The target is a UBC core domain-containing protein from Dikarya.

Target sequence: MTYWNGTILGPPHSNHANRIYSLSIECGPNYPDEPPKIKFISRVNLPCVDVNTGEVKPTEFHTLRDWKRSYTMETILLELRKEMALPANKKLGQPKEGTTF

Starting nanobody, numbered sequentially along the chain: DVQLVESGGGLVQPGGSLRLSCAASGFTFSDYSMGWFRQAPGKEREFIGTISAGSGAAWYAVSEKGRFTISRDNSKNTLYLQMNSLRPEDTAVYYCARAATPRSHNEYAYWGQGTLVTVSS

The predicted pose of the binder on its target:
């Protein structure tokens, strides 16, 4: 078990803009053959993120759904940032800045 | 030629803060992920964290417990490490490093000479 802390700067031109999101990334004993567990600490309204726990749902996030052992922490974080910028997601109402799950 | 020069080290009391700088030259700074490492006397070099080329993402070893923050200013070709709540065990030489290639992650090929941080009462 290995844990990492990640941060994402919310992309411009979105309701996530200028917010810094903190995440916890848990690498199990089979990582990188299996994907890590990823949980937002900062509250976010994003379809791939469980509204109650902050966990990134593997079936809802392409990087985890179609996991490859070559993917890195940077891959995961930057692809999540791209999710925030998608047309369907960028205007979603967001929780109060600074709140956590 | 690629050059990385760390600065800002020095003697600081426990609980104090320091901001380290890493001046980069000889390459297009904004194309590369950059990392911070440290090496305490008699220990192996330890990874601290990495920041993406565009500053959109960063990730850190959990052992720092949120005390350290990496940032960069691509207009000044400078990487930063903000260190808070310093402890004697943070005493080490601190190095910045550049990723081996553009868009590579977790592989570092160029290193600075280091800046010494001493945390002591």
């Amino acid at each position: 078990m290995t844990y990492w802390n990640g941060t994402i700067l919310g992309p411009p031109h979105s309701n996530h803009a200028n917010r810094i999101y903190s995440l916890s990334i848990e690498c199990g004993p089979n990582y990188p053959d299996e994907p890590p567990k990823i949980k937002f600490i900062s509250r976010v309204n994003l379809p791939c993120v469980d509204v109650n726990t902050g966990e990134v749902k593997p079936t809802e996030f392409h990087t985890l759904r179609d996991w490859k052992r070559s993917y890195t922490m940077e891959t995961i974080l930057l692809e999540l940032r791209k999710e925030m910028a998608l047309p369907a997601n960028k205007k979603l109402g967001q929780p109060k800045e600074g709140t956590t799950f | 030629d690629v050059q990385l020069v760390e600065s800002g080290g020095g003697l600081v009391q426990p609980g104090g803060s320091l901001r380290l700088s890493c001046a980069a030259s000889g390459f297009t700074f904004s194309d590369y992920s950059m990392g911070w490492f440290r090496q305490a006397p008699g220990k192996e070099r330890e990874f601290i964290g990495t920041i993406s080329a565009g500053s959109g993402a960063a990730w850190y070893a959990v052992s720092e417990k949120g005390r350290f923050t990496i940032s960069r200013d691509n207009s000044k070709n400078t990487l930063y490490l903000q260190m808070n709540s310093l402890r004697p065990e943070d005493t080490a030489v601190y190095y910045c490093a550049r990723a081996a290639t553009p868009r590579s992650h977790n592989e570092y090929a160029y290193w600075g000479q280091g800046t010494l941080v001493t945390v002591s009462s």

All structures here are predicted, and the binding outcomes are computed from them rather than measured.

The first candidate, Gly56Ala in the binder's CDR2, is predicted to bind about as well as the starting design. The backbone hydrogen bond to target Leu9 persists, and the new methyl group meets target Arg81 without evident benefit. The starting design remains the parent, the best design so far on which each candidate is built.

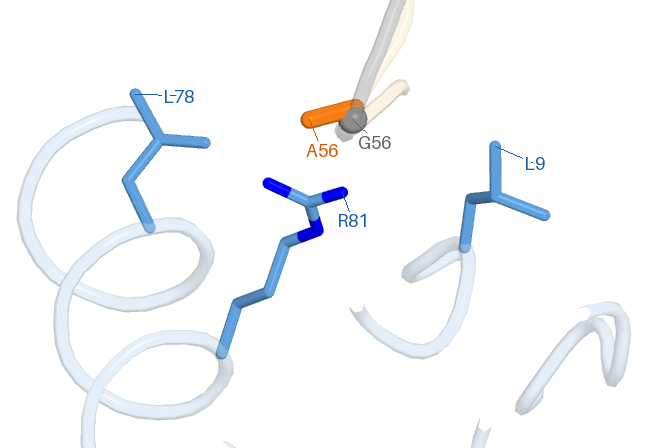
Gly56Ala beside target Leu9, Leu78 and Arg81, with the old residue in gray, the new one in orange and target residues in blue. Throughout, dashed lines are the polar contacts of just the one model drawn; only those that persist from model to model count as bonds in the text.

Ala53Ile, also in CDR2, likely makes the nanobody a looser binder than the parent and is dropped. Both alanine and isoleucine only graze target Glu74, so the contacts do not explain the loss.

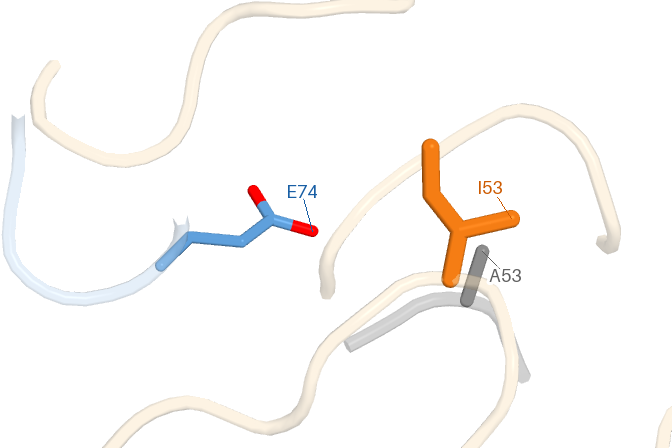
Ala53Ile near target Glu74.

Relative to the parent, His105Arg in CDR3 makes the modelled interaction neither stronger nor weaker. Histidine lies against target Thr72 and Glu74 and hydrogen-bonds to the latter. Arginine forms a salt bridge with Glu74 but leaves Thr72, changes that may offset each other. The parent is unchanged.

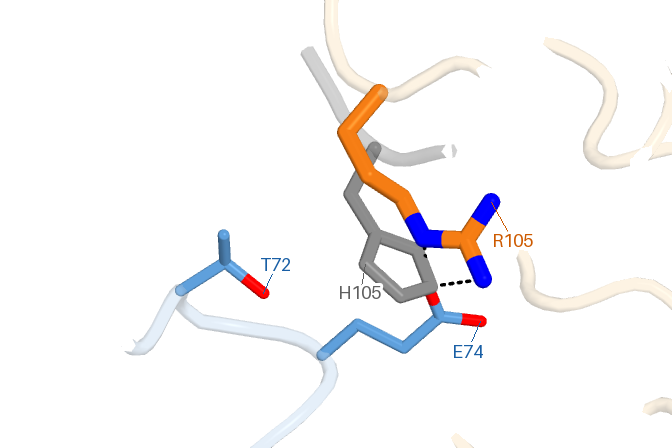
His105Arg with target Thr72 and Glu74.

Trp59Tyr in CDR2 is a large computed loss for binding. Tryptophan sits against target Trp4, Met73 and Leu77, a hydrophobic patch spanning strand and helix. The variant cannot be placed reliably on the target, so its contacts are unknown, though a polar hydroxyl may suit this patch poorly. Tyrosine is not kept.

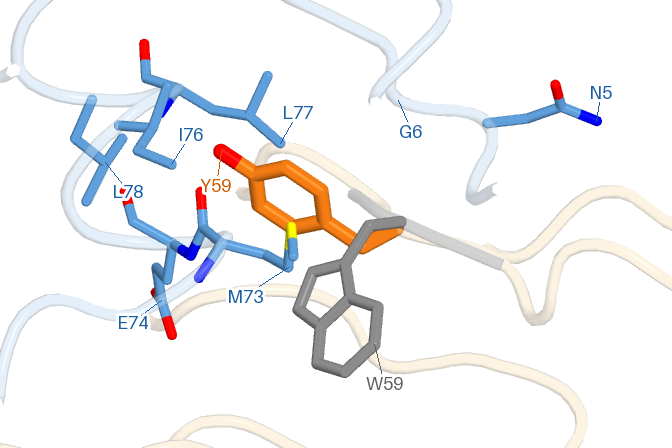
Trp59Tyr, laid onto the earlier design's pose, near target Met73, Glu74 and Leu77.

Compared with the parent, Ser104Pro in CDR3 is predicted to bind better. Serine has no consistent contact with the target, whereas proline rests against Glu74 on the target helix, and binder Ser52 gains contact with target Leu78. The proline ring may also steady the loop by restricting its backbone. This candidate becomes the parent.

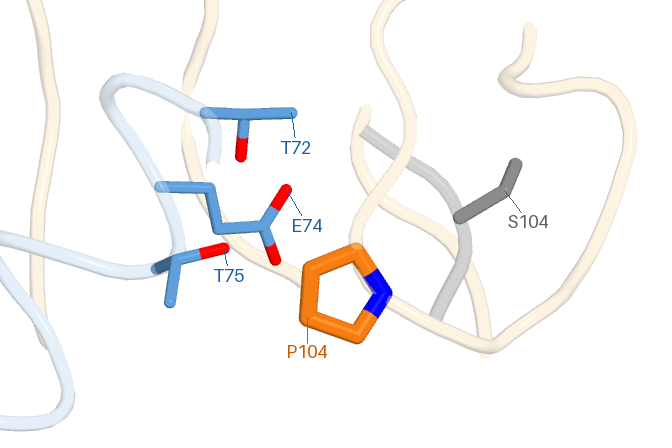
Ser104Pro near target Thr72, Glu74 and Thr75, with the old binder laid onto the new pose.

Ala57Val in CDR2 likely gives a tighter binder than the parent and is carried forward. Valine keeps alanine's contacts with target Leu77 and Leu78 and also reaches Ile8 on a target strand. Fuller packing among these aliphatic side chains plausibly outweighs the lost contact between binder Ser52 and target Leu78.

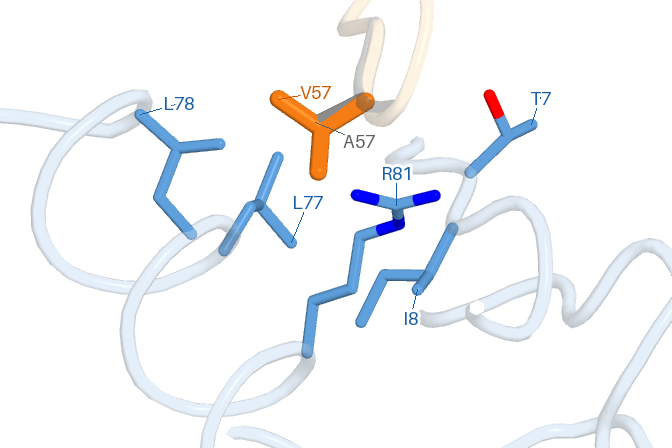
Ala57Val among target Ile8, Leu77, Leu78 and Arg81.

Relative to the parent, His105Thr strengthens the predicted interaction and is retained. In this parent the histidine no longer holds a stable contact, and threonine only brushes target Thr72 and Glu74. The contacts offer little explanation, although a smaller side chain may be easier to accommodate.

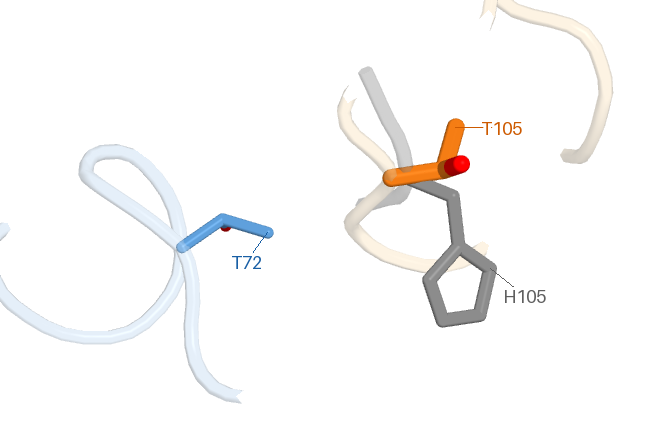
His105Thr beside target Thr72.

Gly56Val is binding-neutral in the prediction and is not adopted. Like alanine, valine preserves the backbone hydrogen bond to target Leu9 and adds contact with target Arg81. The backbone appears to matter more here than the side chain.

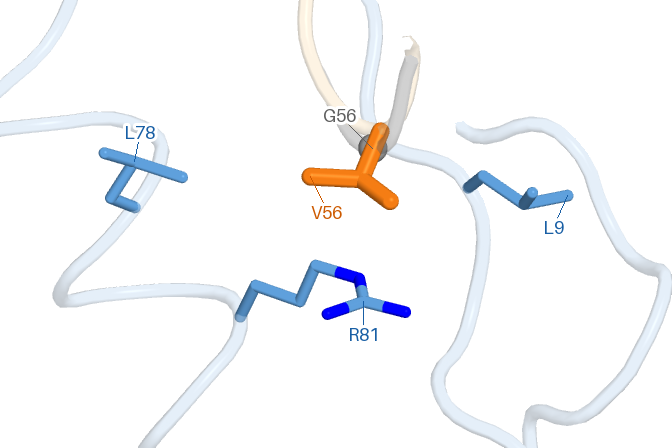
Gly56Val with target Leu9, Leu78 and Arg81.

Set against the parent, Asn106Leu in CDR3 is computed to bind far worse. Asparagine fits against target Thr72, which leucine scarcely reaches, and a contact gained between binder Ser52 and target Glu74 does not compensate. A polar amide may suit this threonine's surroundings better than a hydrocarbon does. Asparagine stays.

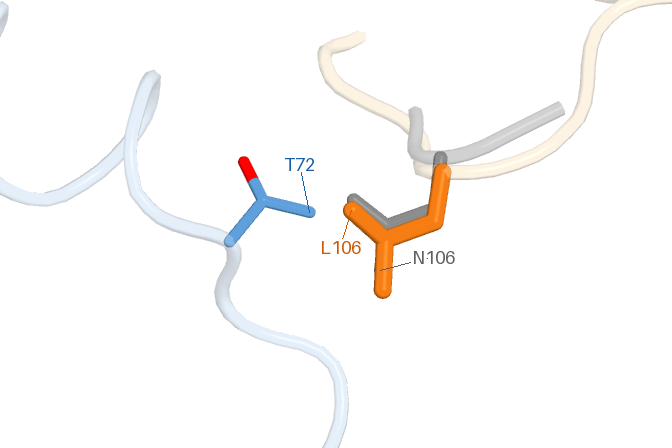
Asn106Leu beside target Thr72.

Ser55Gly and Trp59Phe, made together in CDR2, likely yield a tighter binder, and both enter the parent. Glycine gives up serine's marginal contact with target Leu9. Phenylalanine keeps tryptophan's contacts with target Trp4, Met73, Glu74 and Leu77, while binder Ser52 gains target Glu74 and binder Val57 gains target Arg81. Neither mutation can be credited alone, but the result suggests that tyrosine's earlier difficulty lies in its hydroxyl rather than its smaller ring.

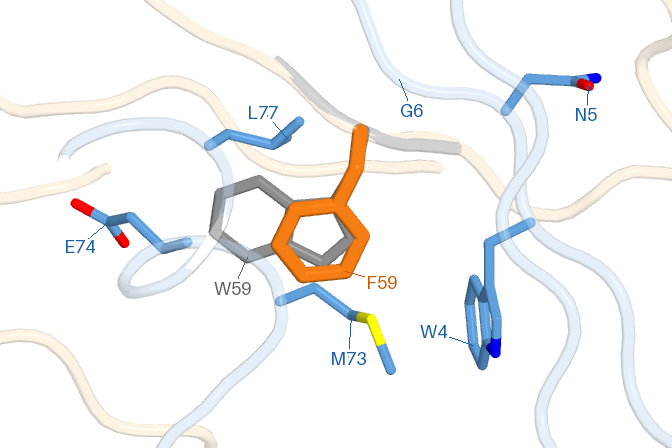
Trp59Phe among target Trp4, Met73, Glu74 and Leu77.

Relative to the parent, Ser33Arg in CDR1 with Ser52Asp in CDR2 makes the modelled interaction much weaker. Arginine replaces serine's hydrogen bond to target Glu74 with a salt bridge, but aspartate puts a negative charge beside that same carboxylate. Binder Val57 loses target Arg81, and binder Phe59 loses target Glu74 and Leu77. Repulsion and crowding may both contribute, and the pair is discarded.

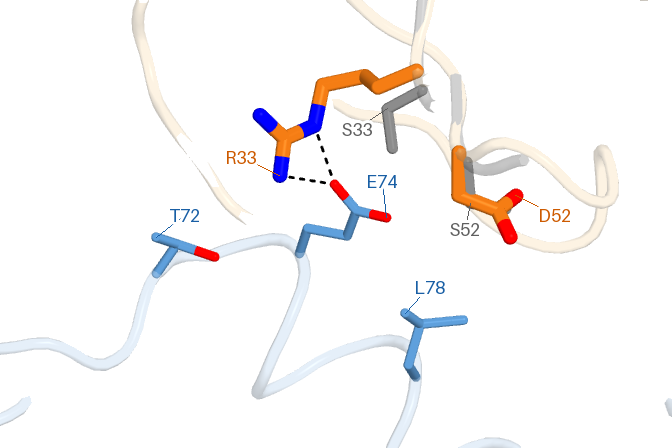
Ser33Arg and Ser52Asp near target Thr72, Glu74 and Leu78.

Gly56Tyr is expected to be neutral for binding. The backbone hydrogen bond to target Leu9 again survives, and the ring lies against target Leu9 and Arg81, while binder Val57 loses its own contact with Arg81. The exchange appears to bring no net benefit, so glycine remains.

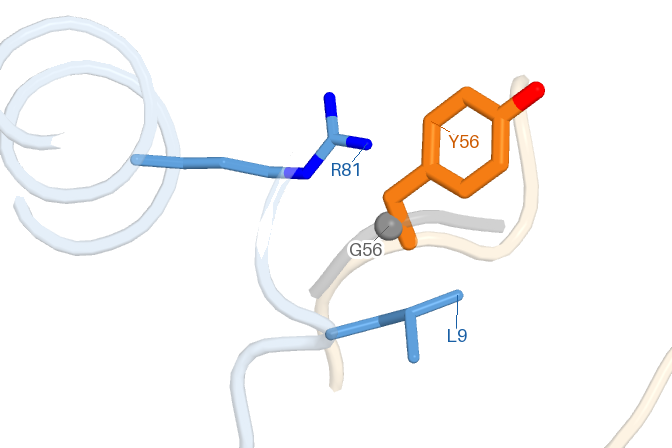
Gly56Tyr with target Leu9 and Arg81.

Compared with the parent, Pro104Tyr is predicted to bind far worse and is set aside. Tyrosine trades proline's contact with target Glu74 for contacts with Thr75 and Leu78 along the same helix. These apparently cannot replace the close fit or backbone restraint of proline.

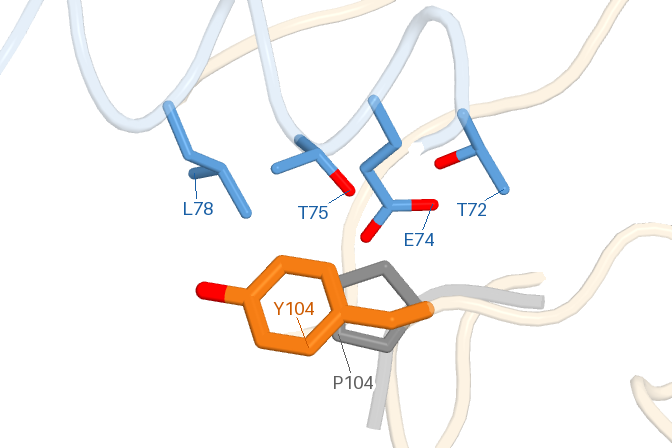
Pro104Tyr near target Glu74, Thr75 and Leu78.

Val57Gln with Asn106His likely produces a much looser binder, and neither is kept. Glutamine still meets target Leu77, Leu78 and Arg81 but loses Ile8, and binder Phe59 loses target Leu77. Histidine maintains the contact with target Thr72. A polar amide among aliphatic side chains is a plausible cost, though its effect cannot be separated from that of the histidine.

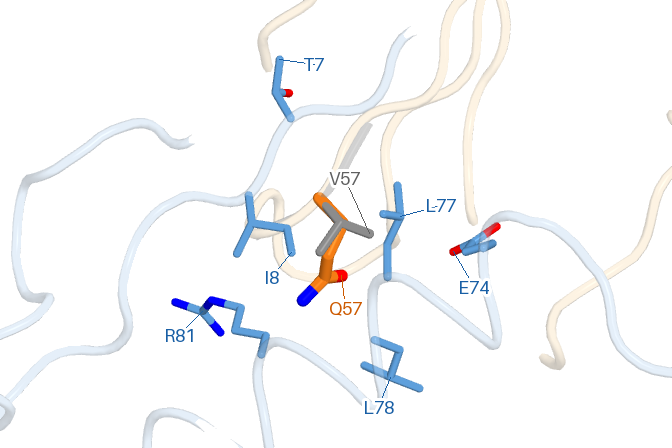
Val57Gln among target Ile8, Leu77, Leu78 and Arg81.

Relative to the parent, Pro104Asn weakens the computed interaction. The contact with target Glu74 disappears without a lasting replacement, and binder Phe59 loses target Leu77. As with serine and tyrosine, the result is consistent with proline holding the loop against the helix. Proline is retained.

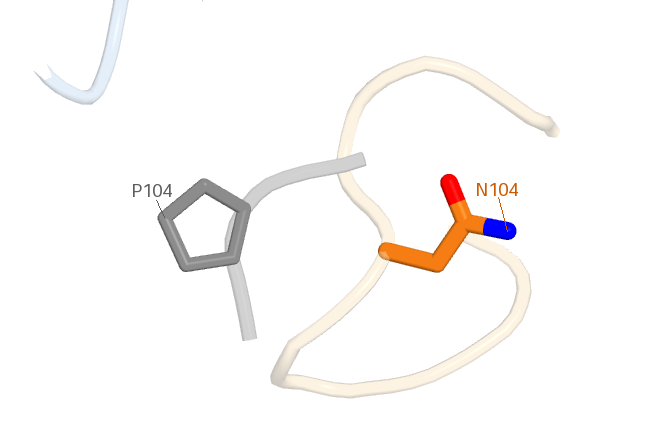
Pro104Asn, with the old binder laid onto the new pose and no target residue close enough to be drawn.

Ser33Phe with Ser52Glu is a large predicted loss for binding. Phenylalanine touches target Glu74 but cannot supply serine's hydrogen bond, and binder residue 52 shifts from target Glu74 to Leu78. Binder Phe59 exchanges target Trp4 for Ile25, and binder Tyr60 gains packing against target Asn5 and Gly6, while binder Val57 and Pro104 lose target Arg81 and Glu74, respectively. Together the larger residues seem to disturb the wider interface, and the parent stands.

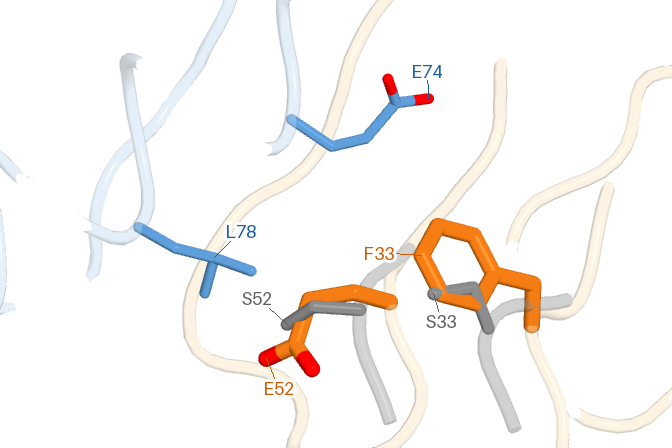
Ser33Phe and Ser52Glu near target Glu74 and Leu78.

The best design overall carries Ser55Gly, Ala57Val, Trp59Phe, Ser104Pro and His105Thr. It is predicted to bind far better than the starting design, and its interface is modelled with confidence.

Final sequence: DVQLVESGGGLVQPGGSLRLSCAASGFTFSDYSMGWFRQAPGKEREFIGTISAGGGVAFYAVSEKGRFTISRDNSKNTLYLQMNSLRPEDTAVYYCARAATPRPTNEYAYWGQGTLVTVSS

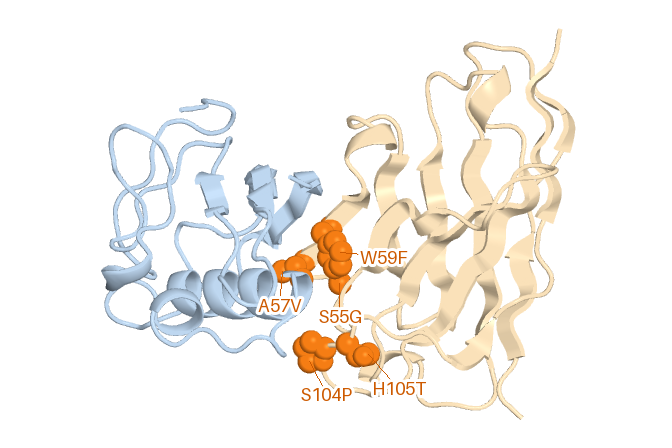
The whole final complex, with the target in pale blue, the binder in pale orange and the side chains that differ from the start as orange spheres.

The predictions favor a binder that pairs its backbone with the target's strands and fills the hydrophobic surface between strand and helix. Binder Gly56, Ala58 and Tyr60 make backbone hydrogen bonds to target Leu9, Thr7 and Asn5, while framework Phe47 and Val62 cover target Trp4. Binder position 57 is best served by a compact aliphatic residue such as valine, and position 59 by an aromatic ring without a hydroxyl. Position 56 accepts small or large side chains without gain.

Around target Thr72 and Glu74, the predictions favor compact binder residues: serine at 33 and 52, alanine at 53, proline at 104, threonine at 105 and asparagine at 106. They disfavor a bulky residue at 33 combined with an acidic one at 52, isoleucine at 53, tyrosine at 59, replacement of Pro104, leucine at 106, and glutamine at 57 paired with histidine at 106. Neither candidate that forms a salt bridge to target Glu74 improves predicted binding, which suggests that close fit counts for more here than added positive charge.